Side-chain preferences of a minibinder against a P-loop hydrolase protein

The surface covered by the binder is a patchwork of helices and loops, where aromatic side chains lie among polar and basic ones. It belongs to a P-loop containing nucleoside triphosphate hydrolase protein from Leotiomyceta, and the sequence used may be one domain of that protein. All structures and binding effects described here are inferred by computation, and none has been measured.

Target sequence: MSISNKLFIQMSAQSIDAVIINYDLIKSFYLDNDISMDKSPRLAYHLGFAMAEDIIKQGRNILFDSMCQYNYVLETGMALAEKYGLDYRYIECRVEDIDLLDQRLKHRASLRSQPTGVNCPPPDLANADDFGTRFKTWIENPLRPLTINTIVVDSTASPEKCNDYILQHLRSPSIAQKDRTEHINHDVKLDPGSTGARNGEAINNGGSTVAEIVS

Starting minibinder, 67 residues: MTDEEIVEKALDLIEEKAEDEDEAEEIREEIEEAVEEGDYDKAINKADDYLFMDLGVPGHMRYLRYR

Backbone model:
């Protein structure tokens, strides 16, 4: 049975008390209001991360739901977590069966910004040449952070199993924490033993996570 | 394409599309520094981010590795 990624993403957000930032919702809003495809993607990311920061200041967790095709998205999410002393997590939703993925895309209620099949580009895409091959290349070669574990979810499992899998992996610390001494990097820098708070007063004991989910 | 060819193509495209010459020069220097360090992932990612986020150029240079 094929279940939309939307369902288990909503379950996971509820389980960790996170607000979902839906990139494709924002991008489609811009497209519906006469902002072209050459501007809508970057504006949607700028607004999405501005909203995420505002929500973090209100003490909530973030689940940023996007395609994450640019390193900017990874770096911005990680930088935001570092700024407020939050844990950063990266979740990748995979469907290995390209035919099943195609069926899912064709049967979902797609937003204007979203493809409607593996060979079916969104309507506003200016250069749709060879879209199917490009889309397959994206699926086979996902962008992943270098310094933390990627939680890879088999999204063909039931929504309950997907949610349970995500929650299980969120309980474990990120590999990018201080015990990875060979990778001195710009991820979370706070020493948990020295302070419990970060700049910007991110005092959120029940929700301390910025998660990006690639669906 | 090789990583060297991808970086060259990206730098040419940045030069063609840039509107702020000082900003473009800073980005070029960062890309070239990453190449001198042997970090082509960093160089290509920096170029893609600038091309997309600042210049509005669609596409992904990093995927040329796989074509």
């Amino acid at each position: 049975m094929s279940i939309s990624n939307k369902l288990f993403i909503q379950m996971s957000a509820q389980s960790i008390d996170a607000v979902i930032i839906n990139y494709d919702l924002i991008k489609s809003f811009y497209l519906d209001n006469d902002i072209s495809m050459d501007k809508s993607p970057r504006l949607a990311y700028h607004l999405g991360f501005a909203m995420a920061e505002d929500i973090i200041k209100q003490g909530r967790n973030i689940l940023f739901d996007s395609m994450c095709q640019y390193n900017y998205v990874l770096e911005t999410g990680m930088a935001l977590a570092e700024k407020y002393g939050l844990d950063y997590r990266y979740i990748e939703c995979r469907v290995e069966d390209i035919d099943l993925l195609d069926q899912r895309l064709k049967h979902r209620a797609s937003l204007r910004s979203q493809p409607t099949g593996v060979n079916c580009p969104p309507p506003d895409l200016a250069n749709a040449d060879d879209f199917g091959t490009r889309f397959k290349t994206w699926i086979e070669n996902p962008l992943r952070p270098l310094t933390i574990n990627t939680i890879v979810v088999d999204s063909t499992a039931s929504p309950e199993k997907c949610n349970d899998y995500i929650l299980q992996h969120l309980r474990s610390p990120s590999i990018a924490q201080k015990d990875r001494t060979e990778h001195i990097n710009h991820d979370v820098k706070l020493d948990p033993g020295s302070t419990g708070a970060r700049n910007g007063e991110a005092i959120n004991n029940g929700g301390s996570t910025v998660a990006e989910i690639v669906s | 394409m090789t990583d060297e060819e991808i970086v060259e193509k990206a730098l040419d495209l940045i030069e063609e599309k840039a509107e702020d010459e000082d900003e473009a020069e800073e980005i070029r220097e960062e890309i070239e520094e990453a190449v001198e360090e042997g970090d082509y992932d960093k160089a290509i990612n920096k170029a893609d981010d600038y091309l997309f986020m600042d210049l509005g150029v669609p596409g992904h240079m990093r995927y040329l590795r796989y074509r």

At the outset, the binder's third helix sets F52 and M53 against a target patch formed by P41, R42, Y45, H46, Y70 and Y72, while binder D49 hydrogen-bonds to the backbone of target N71 and Y72. The following loop meets target Q69, Y70 and W138, and the fourth helix reaches T137, W138, N141 and L143. Each variant is built on the best design so far and compared with it, and its mutations are kept only if it is predicted to do better.

1. Y63R is predicted to weaken binding greatly. The tyrosine rests against target T137 and W138, whereas the arginine variant cannot be placed reliably on the target. A flexible, charged chain is probably a poor substitute for a ring beside the tryptophan.

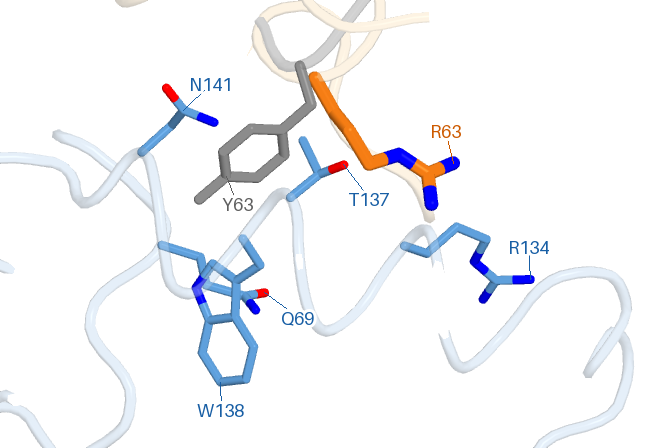
Y63R near target T137, W138 and N141, with the old side chain gray, the new one orange and target residues blue. Dashes in these pictures mark polar contacts in a single prediction; only those that persist from model to model count as bonds in the text.

2. P58E is predicted to strengthen binding and is carried forward. The loop proline has no lasting contact with the target, and the glutamate only grazes target L125, although binder Y66 gains a hydrogen bond to target N141. Removing proline's backbone constraint may let the neighbouring helix settle differently.

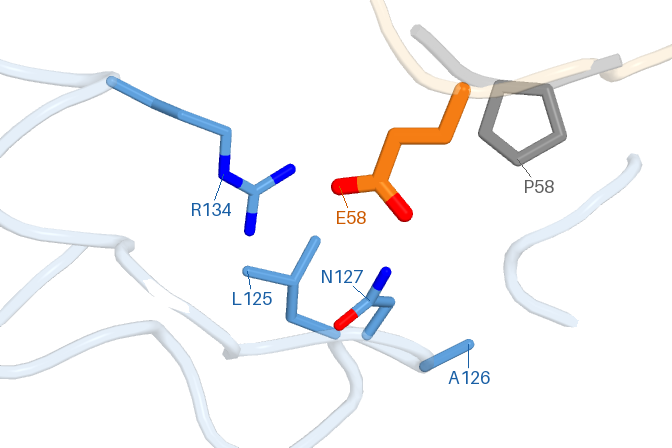
P58E with target L125, A126, N127 and R134.

3. With G59A, binding is predicted to be severely impaired. The glycine only brushes target Y70, yet adding a methyl group leaves no dependable model of the complex. The loop may need a backbone conformation that glycine adopts more readily than alanine.

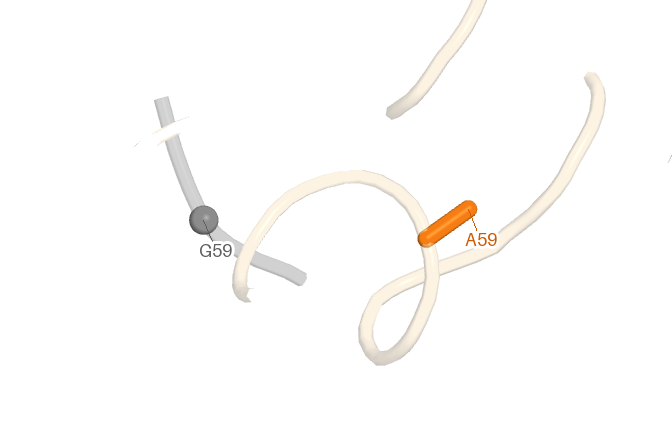
G59A laid onto the earlier design's pose, with no target residue close enough to be drawn.

4. H60R/M61L/R67Q is predicted to improve binding and becomes the best design so far. R60 keeps the histidine's packing against target Q69 and Y70 but loses its hydrogen bond to Y70. Position 61 stays off the interface, and position 67 gives up a faint contact with target R134. Binder D49 no longer lies near the like charge of target E75, while binder R62 and Y66 lose hydrogen bonds. These mixed changes do not clearly explain the gain, and no single mutation can be credited.

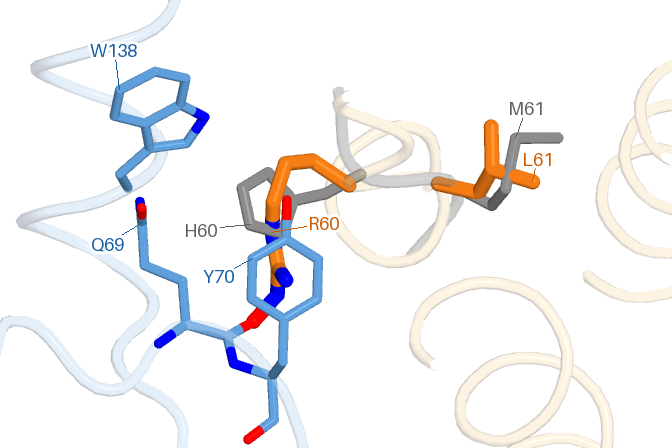
H60R and M61L with target Q69, Y70 and W138.

5. L55I is predicted to weaken binding. Neither side chain engages the target consistently, so the contacts offer no explanation. Branching close to the backbone may make isoleucine less suitable in this helix.

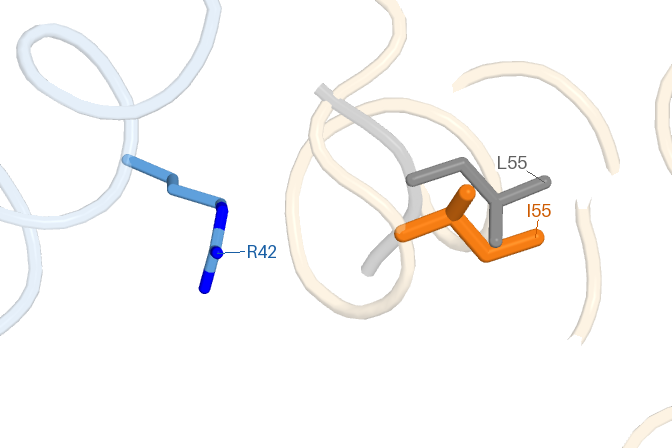
L55I with target R42.

6. For L55I/E58Q/Y66M, the prediction is much weaker binding, and no trustworthy bound arrangement emerges. The variant removes the charge of E58, which skims target Y70, L125, R134 and W138, and the ring of Y66, which lies against target T137 and N141. L55I is already unfavorable alone, but the share of the other mutations is unknown.

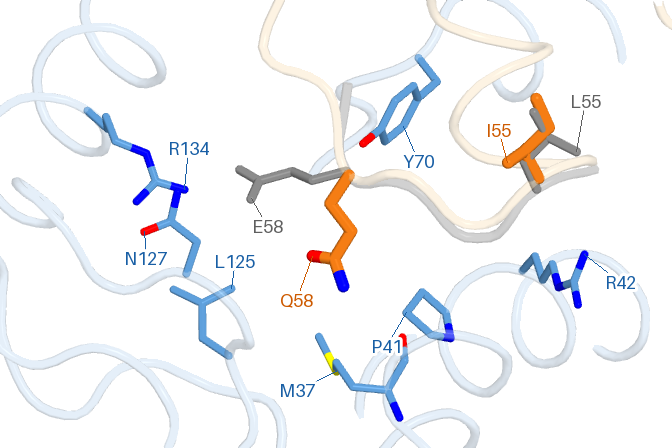
E58Q and L55I laid onto the earlier design's pose, with target residues including P41, R42, Y70 and R134.

7. E58P/R60Y/Y66R is predicted to impair binding sharply, and the binder's position becomes uncertain. It restores the loop proline, replaces the arginine lying against target Q69 and Y70, and removes the ring beside target T137 and N141. Reversing the favorable P58E plausibly contributes, though the effects cannot be separated.

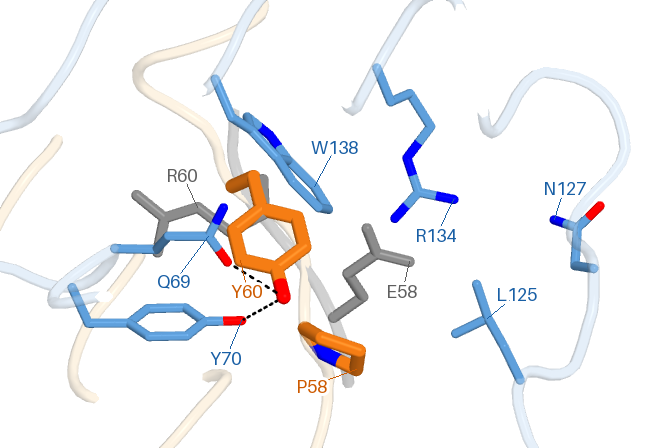
R60Y and E58P with target residues including Q69, Y70, L125 and W138.

8. D54E is predicted to strengthen binding and is retained. The aspartate makes only glancing contact with target R42, whereas the glutamate hydrogen-bonds to it through its own backbone, and binder E58 now rests against target P41. Since the new bond does not involve the carboxylate, the benefit may come from better seating of the helix end, glutamate being the better helix former.

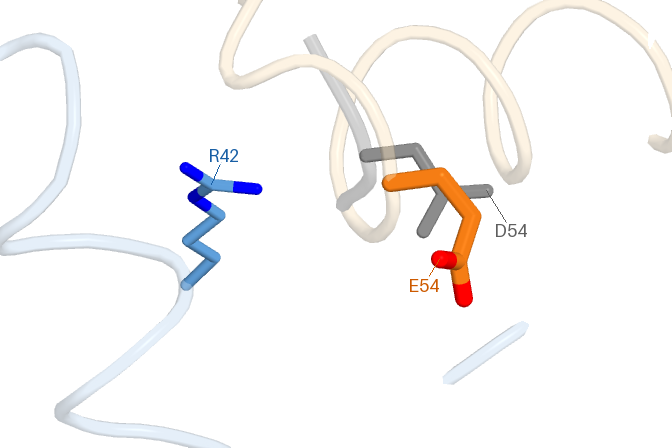
D54E with target R42.

9. N45Y/G56Y/R60V is predicted to weaken binding substantially. Binder Y45 keeps the contact with target N71 and adds L143, and binder Y56 meets target K39 and hydrogen-bonds to R42. However, V60 lacks the arginine's hydrogen bond to target Q69 and its contact with W138, and binder D48, E54 and E58 lose their holds on target Y70, R42 and P41. The new aromatic contacts apparently fail to offset the losses.

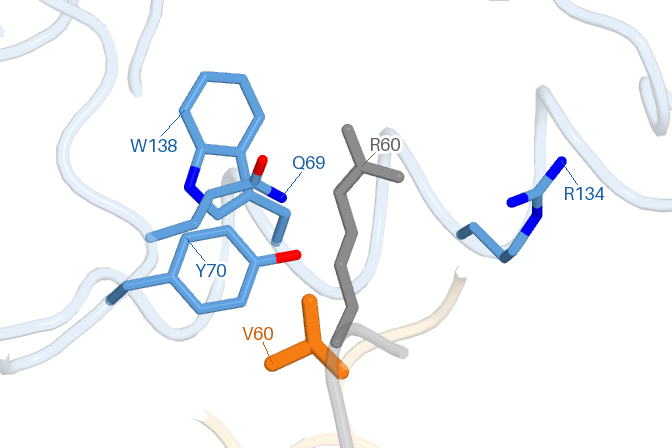
R60V with target Q69, Y70, R134 and W138.

10. A large loss of binding is predicted for D49N/F52H/M53D, which yields no reliable complex. The mutations alter the aspartate bonded to the backbone of target N71 and Y72 and make both hydrophobic residues over the R42 patch polar. Burying polar groups there is probably costly, although no mutation is tested alone.

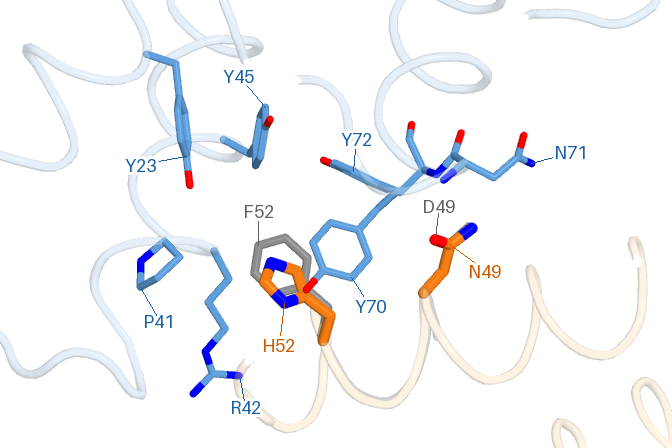
F52H and D49N laid onto the earlier design's pose, with target residues including P41, Y45, Y70, N71 and Y72.

11. M53Q/R60Y/Y66H is predicted to impair binding heavily, leaving the docking unresolved. Glutamine is about as long as methionine but brings a polar amide to the site formed by target R42, H46 and Y72. The side chains facing target Q69 and W138, and T137 and N141, change as well, so any of these sites could be responsible.

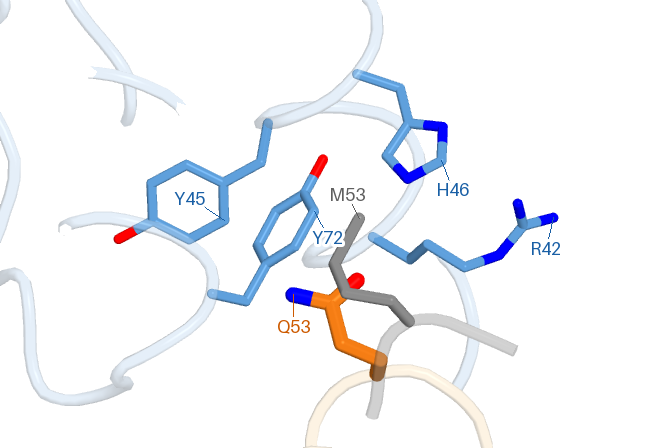
M53Q with target R42, Y45, H46 and Y72.

12. Q67V is predicted to weaken binding. The terminal glutamine lightly touches target R134 and T137, and valine reaches only T137. Further away, the backbones of binder M53 and E54 lose their hydrogen bonds to target R42, and binder Y63 leaves target Q69, suggesting a shift of the whole binder.

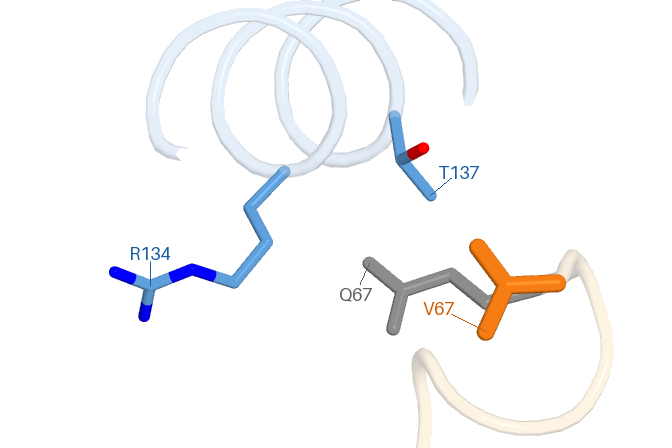
Q67V with target R134 and T137.

13. E58D leaves predicted binding essentially unchanged, so E58 stays. The shorter acid trades contact with target P41 for a hydrogen bond to target Y70. Binder R60 also engages Y70 and exchanges one nearby positive charge, target R134, for another, K27. These trades seem to balance.

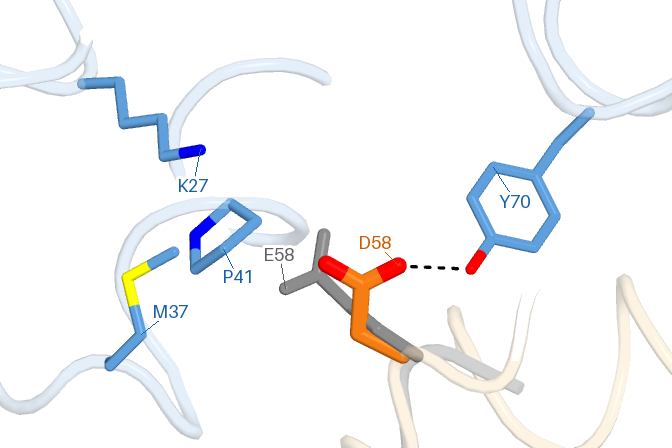
E58D with target K27, M37, P41 and Y70.

14. R62I is predicted to weaken binding markedly. Arginine hydrogen-bonds to the backbone of target N141 and lies along L143, while isoleucine keeps neither contact. Binder G59 and R60 gain hydrogen bonds, but the backbone bonds from binder M53 and E54 to target R42 disappear. The site seems to need reach and a polar tip, which a short hydrophobic side chain cannot supply.

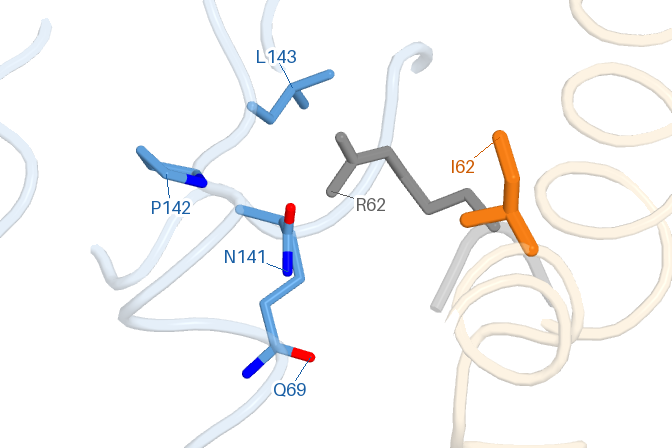
R62I with target Q69, N141, P142 and L143.

15. Under L55E/G56Q/Y66S, binding is predicted to be far weaker, with no credible placement of the binder. L55 and G56 only graze the target around R42, so their replacement may act through the binder's own shape. Serine is also too small to cover target T137 and N141 as tyrosine does. The individual effects remain unresolved.

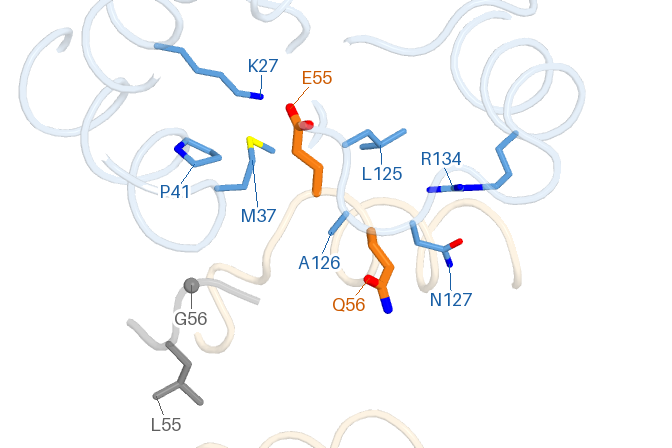
G56Q and L55E laid onto the earlier design's pose, with target residues including K27, M37, P41 and R134.

16. R60E is predicted to impair binding severely. Reversing the charge might seem attractive because the arginine lies near target R134, but glutamate abandons target Q69 and W138 and merely brushes N127. Binder Y63 also loses target Q69 and N141. A new salt bridge from binder E58 to target K27 does not compensate, which suggests that arginine's packing and hydrogen bonding outweigh the repulsion.

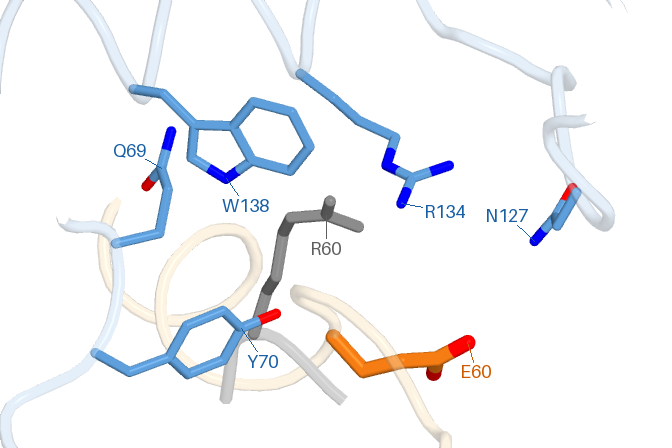
R60E with target Q69, Y70, N127, R134 and W138.

17. R60Y/Y66N/Q67R is predicted to weaken binding greatly. Neither Y60 nor R67 holds on to the target, and N66 keeps target N141 but loses T137. Binder F52 and E54 also lose their contacts with target R42. Loosening at both ends of the interface probably outweighs a new salt bridge between binder E58 and target K27.

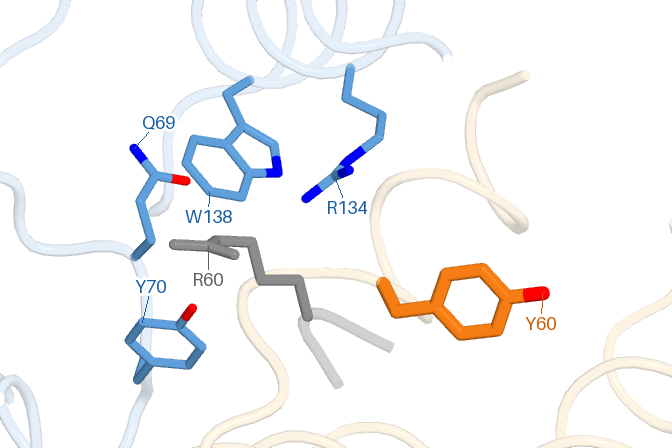
R60Y with target Q69, Y70, R134 and W138.

The best design overall is variant 8, which carries D54E/P58E/H60R/M61L/R67Q. It is predicted to bind much more strongly than the starting design, and its interface is modelled with confidence.

Final sequence: MTDEEIVEKALDLIEEKAEDEDEAEEIREEIEEAVEEGDYDKAINKADDYLFMELGVEGRLRYLRYQ

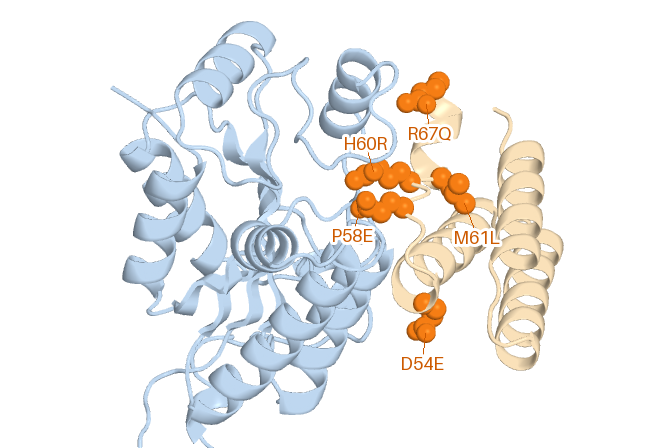
The final complex, with the target pale blue, the binder pale orange and side chains that differ from the start as orange spheres.

Against this target, the predictions favor hydrophobic side chains at binder positions 52 and 53, over target P41, R42, Y45, H46, Y70 and Y72, with D49 bonding to the backbone of target N71 and Y72. Tyrosine is favored at position 63, against target T137 and W138, and at 66, against T137 and N141. The evidence for 49, 52, 53 and 66 comes only from combined mutations. Arginines suit position 60, reaching target Q69 and W138, and position 62, reaching the N141 backbone and L143. Around the binder's loop, the predictions favor glutamate at 54, leucine at 55, either acid at 58 and glycine at 59, with glutamine preferred to valine at the terminus. They argue against making the hydrophobic pair polar, replacing the tyrosine rings, putting glutamate at 60 or isoleucine at 62, and assuming that a residue with little target contact is free to change.